A phenylalanine on a helix is the landmark of this site on the target, a thioredoxin family protein from Arcobacteraceae. The binder is a nanobody, numbered sequentially rather than by an antibody scheme. All structures and changes in binding here are computed, not measured.

Target sequence: MKIISILFVFTIALFANFEDGKKVFDAKCASCHKEYIPMNLLKENFLEKNNTLLNLKAPSANLIVWAMFDSSKKIGDENDKEFQEIEINGYLKSYLENPDRFNSICDDSALGHYENKSSMKGVLSEDDYMNLTTYFMEFKNNIKEEDVYKQAKYSKEEEQNILTKAKNENKKIIVYATSSSCYFCKKMDKEVFTDNEIKKLLEKNYIFIAIDMDKNSLPFDLQKEYKRVTPSFFFLNNNKKLLTQYPGAWKKNDFIDILKENK

Starting binder: QVQLQESGGGLVQAGGSLRLSCAASGYLNFNYRNGWYRQAPGKEREFVAAILTEDRTIYADSVKGRFTISRDNAKNTVYLQMNSLKPEDTAVYYCAARTPIKFGPRAYWGQGTQVTVSS

That phenylalanine, target F102, is surrounded by binder R33, Y37, F47, A50, A96 and R98. Each variant edits the working design, the best binder so far.

Q: Binder R33, in CDR1, lies against target F102, forms a salt bridge with D108 and hydrogen-bonds to the backbone of F102, S104 and C106. Binder T53, in CDR2, hydrogen-bonds to target D108. Does R33W+T53R reduce affinity?

A: Yes, predicted affinity decreases. No reliable pose emerges, and the pair cannot apportion blame, but both edits plausibly disturb the hold on D108.

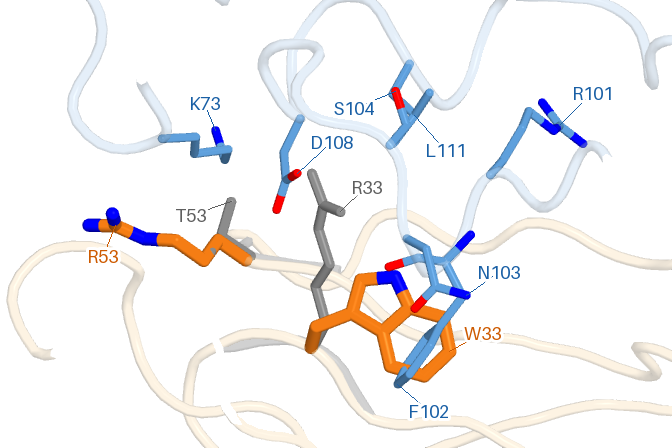
R33W+T53R overlaid on the earlier pose, with old side chains gray, new ones orange and target residues, including F102 and D108, blue. Here and below, any dashes link polar atoms that lie close in one sampled model; the discussion ignores those that don't recur across predictions.

Q: Binder T53 meets target D108 through both backbone and side chain. Suppose T53R alone were present. Would this be a poorer binder?

A: Yes, it is predicted to be poorer. The arginine's placement is uncertain, but it probably cannot reproduce the close hydrogen bond of a small hydroxyl, despite its complementary charge.

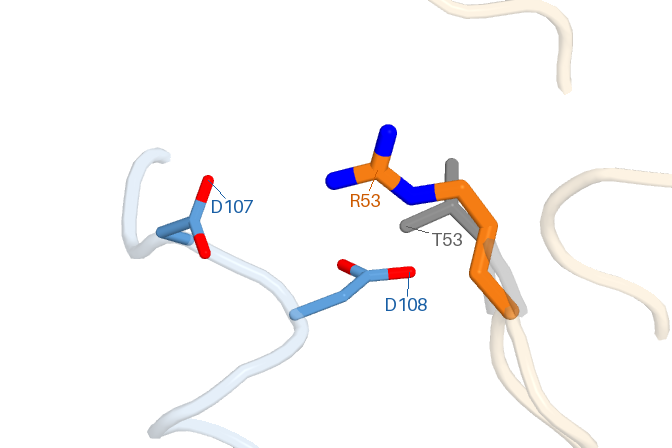
T53R beside target D107 and D108.

Q: Binder K102, in CDR3, sits near the similarly charged target K74. If K102V were adopted, would it be worth keeping?

A: No, modelled binding declines. Removing a repulsion might seem helpful, and no trustworthy structure is available to explain the result.

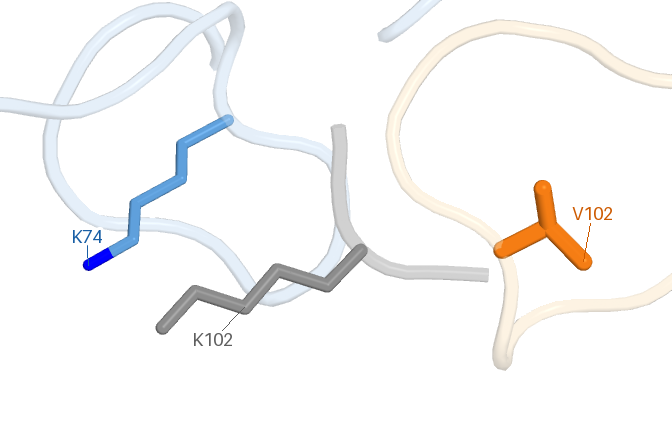
K102V overlaid on the earlier pose near target K74.

Q: Binder L52, in CDR2, rests against target D108 and L111. How does the L52F variant stack up against the working design?

A: Behind it in predicted binding. The new contacts are unclear; a rigid ring may fit this spot less well than leucine.

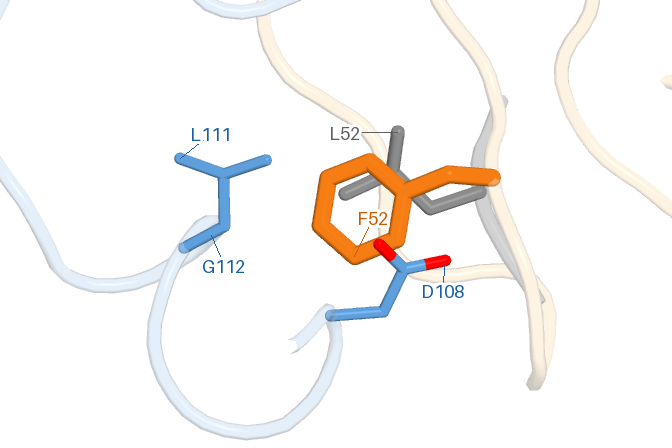
L52F overlaid on the earlier pose near target D108, L111 and G112.

Q: In CDR1, binder Y32 leans on target K73, while binder G35 grazes target F102. True or false: with Y32D+G35I, the binder no longer binds as well.

A: True, it is expected to bind less well, and its pose is unsettled. Losing the tyrosine ring or crowding F102 could each be responsible.

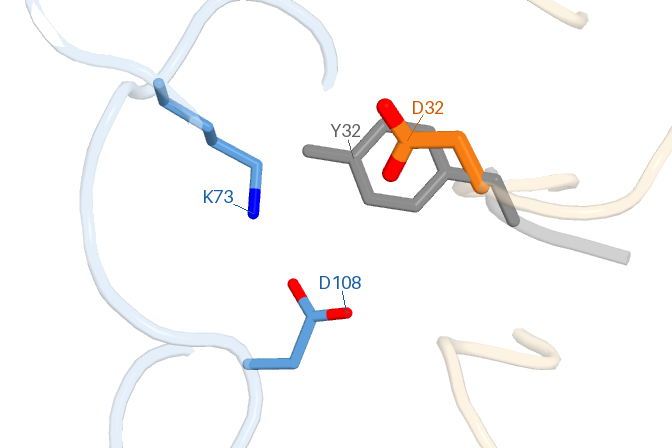
Y32D with target K73 and D108.

Q: Binder I58, in CDR2, nestles against target R101 and G112. I58Q: good idea or bad idea?

A: Bad idea; computed binding drops. Glutamine cannot be placed with confidence, but a polar amide may be a poor substitute for nonpolar packing.

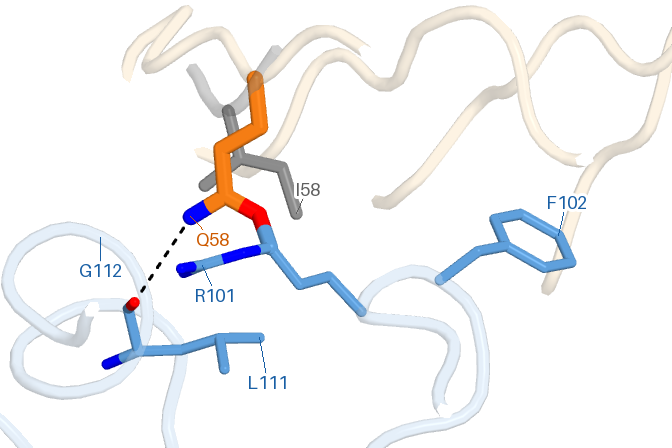
I58Q among target R101, F102, L111 and G112.

Q: Binder K102 still neighbours target K74. Does K102W reduce affinity?

A: Yes, predicted affinity falls, with no dependable pose to inspect. Since both a small and a large hydrophobic replacement lose, lysine's flexibility or polar tip may matter.

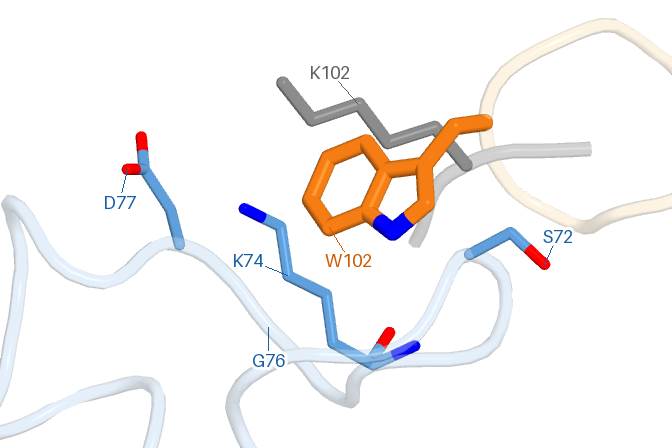
K102W overlaid on the earlier pose near target S72, K74 and G76.

Q: Binder R33 links target D108 with the backbone around F102. Suppose R33P were present. Would the binder be poorer?

A: Yes, poorer by prediction. Its contacts are unresolved, but proline offers neither arginine's charge nor its hydrogen-bond donors, and may also distort CDR1.

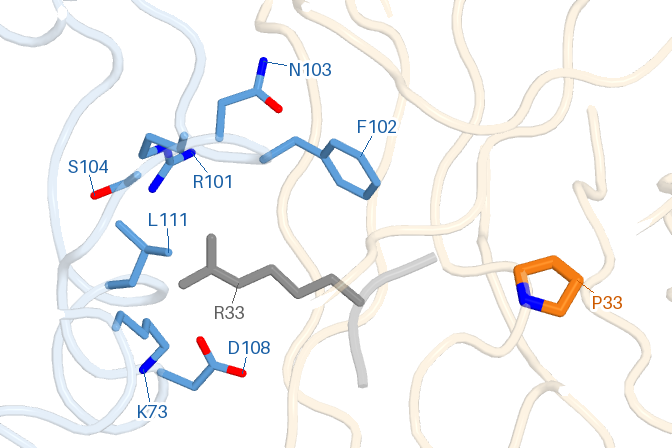
R33P overlaid on the earlier pose near target F102, S104 and D108.

Q: Binder R33 and A50, in CDR2, both touch target F102. If R33I+A50L were adopted, would it be worth keeping?

A: No, predicted binding declines, and the complex cannot be modelled convincingly. Losing arginine's polar bonds is a likely cause, leaving the effect of A50L unknown.

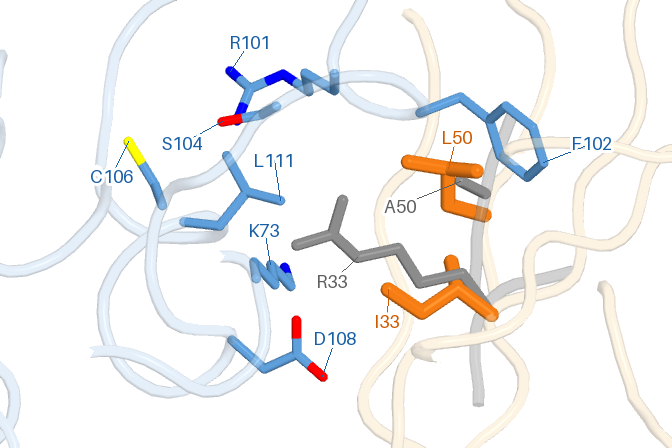
R33I+A50L with target F102, C106 and D108.

Q: Binder G35 makes only glancing contact with target F102. How does G35K compare with the working design?

A: It falls behind in computed binding. The geometry is uncertain, but a long, charged side chain may be hard to bury beside the ring.

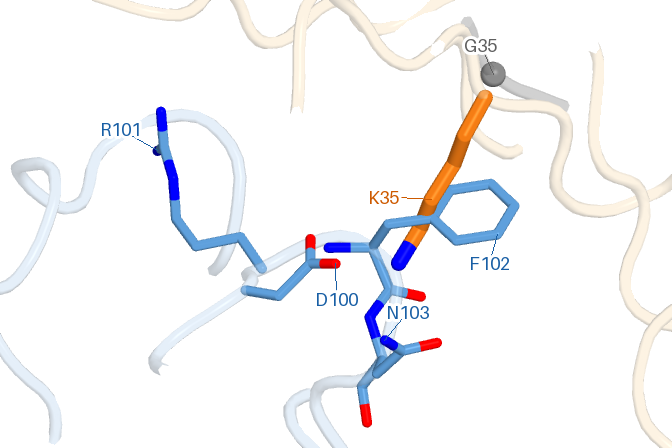
G35K overlaid on the earlier pose near target D100, F102 and N103.

Q: Binder I58 contacts target R101 and G112, and binder A96, in CDR3, contacts target F102. True or false: I58D+A96M binds less well than the working design.

A: True, as modelled, though no firm pose results. A polar residue at 58 may again cost packing, but the methionine could also contribute.

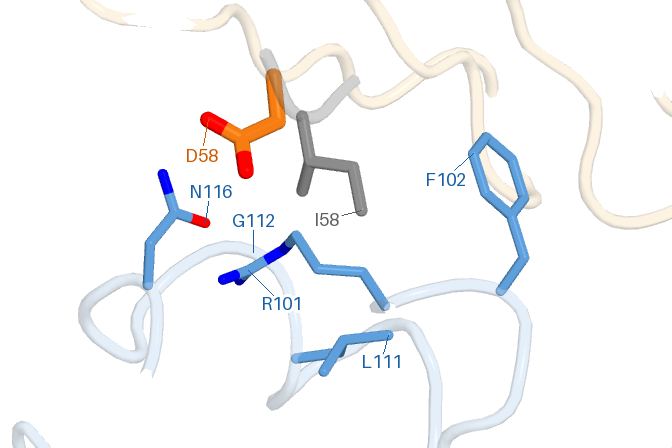
I58D with target R101, G112 and N116.

Q: Binder N34, in CDR1, only brushes target F102. N34L: good idea or bad idea?

A: Bad idea; predicted binding drops, so the starting binder remains the working design. Neither that faint contact nor the variant's doubtful pose explains why.

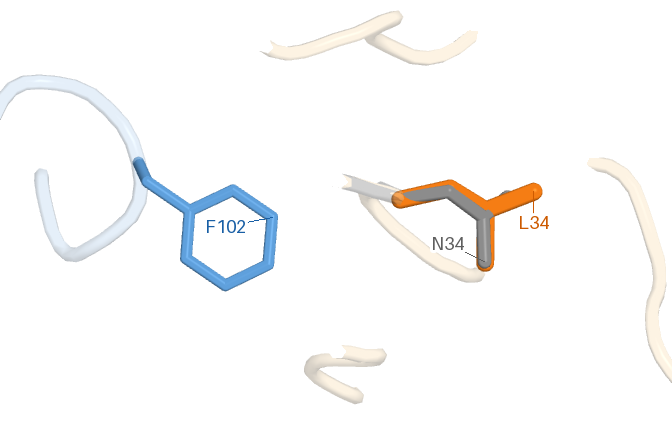
N34L overlaid on the earlier pose beside target F102.

Q: Binder A50 sits against target F102, while binder G104, in CDR3, has no lasting target contact. Does A50F+G104S reduce affinity?

A: No, predicted affinity increases, and both edits enter the working design. Binder F50 now meets target F102, while binder S104 still finds no steady partner. Binder Y37 loses its packing against target F102, as does binder I58 against target R101. Contact between the two phenylalanine rings may outweigh those losses, but neither edit is tested alone.

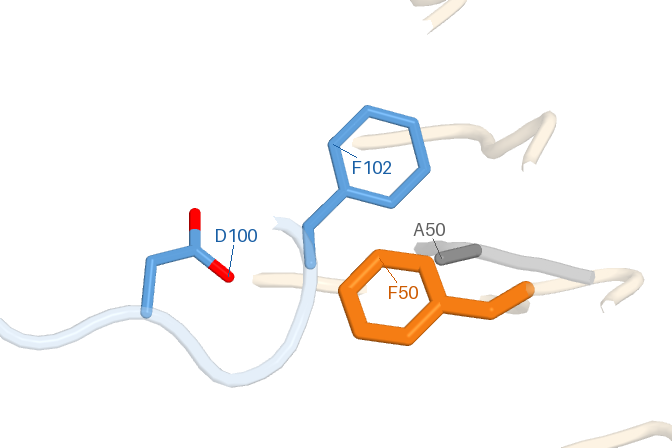
A50F with target D100 and F102.

Q: Binder I101, in CDR3, presses against target N103, S104 and I105. Suppose I101G were present. Would this be a poorer binder?

A: No, it is predicted to be far better, and the edit is kept. Binder G101 only skims target S72 and K73, but binder K102 gains a backbone-to-backbone hydrogen bond with target S72 and a hydrogen bond to the backbone of target G76. Binder Y37 also regains its packing against target F102. Glycine probably lets CDR3 settle into a shape that isoleucine hinders.

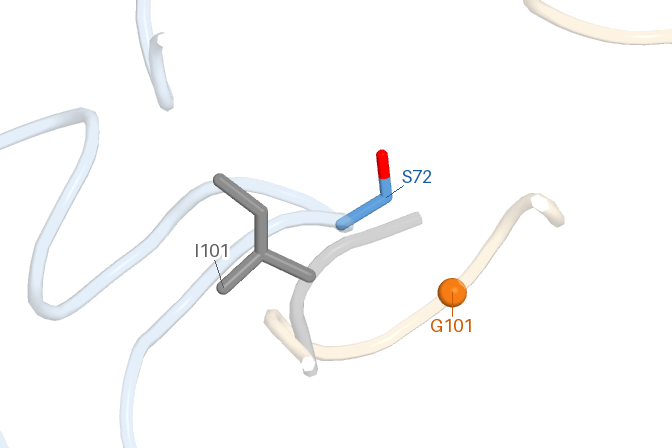
I101G near target S72, with the earlier binder overlaid on the variant's pose.

The best design overall carries A50F+I101G+G104S. It is predicted to bind far better than the start, with moderate confidence in its modelled interface.

Final binder: QVQLQESGGGLVQAGGSLRLSCAASGYLNFNYRNGWYRQAPGKEREFVAFILTEDRTIYADSVKGRFTISRDNAKNTVYLQMNSLKPEDTAVYYCAARTPGKFSPRAYWGQGTQVTVSS

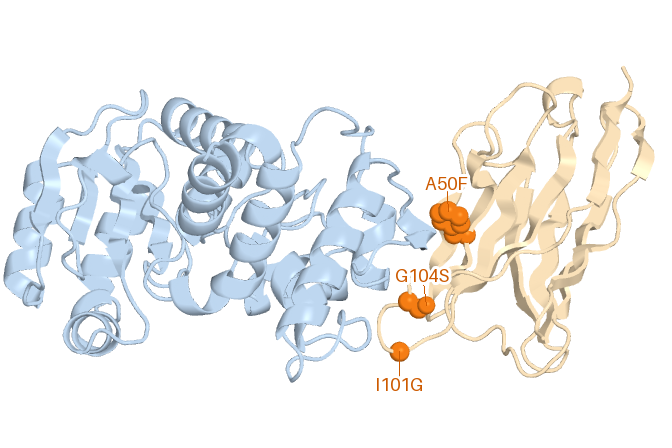
The whole final complex, with the target pale blue, the binder pale orange and side chains that differ from the start as orange spheres.

The predictions favor a binder that encloses target F102 with aromatic Y37 and F50, small A96, and arginines at 33 and 98. They also favor a polar grip on target D108, from the charge of binder R33 and the hydroxyl of T53, with aliphatic L52 and I58 packing nearby and Y32 against target K73. In CDR3 they favor glycine at 101 and lysine at 102, in a loop that hydrogen-bonds along the target backbone. There binder F103 pairs with the backbone of target K74 and lies against target I75, Y91 and I105.

The predictions argue against replacing binder R33, and against a ring at 52, arginine at 53, polar residues at 58, hydrophobic ones at 102, leucine at 34 or bulk at 35. Size is best judged position by position: the favored design has a larger side chain at 50 and none at 101.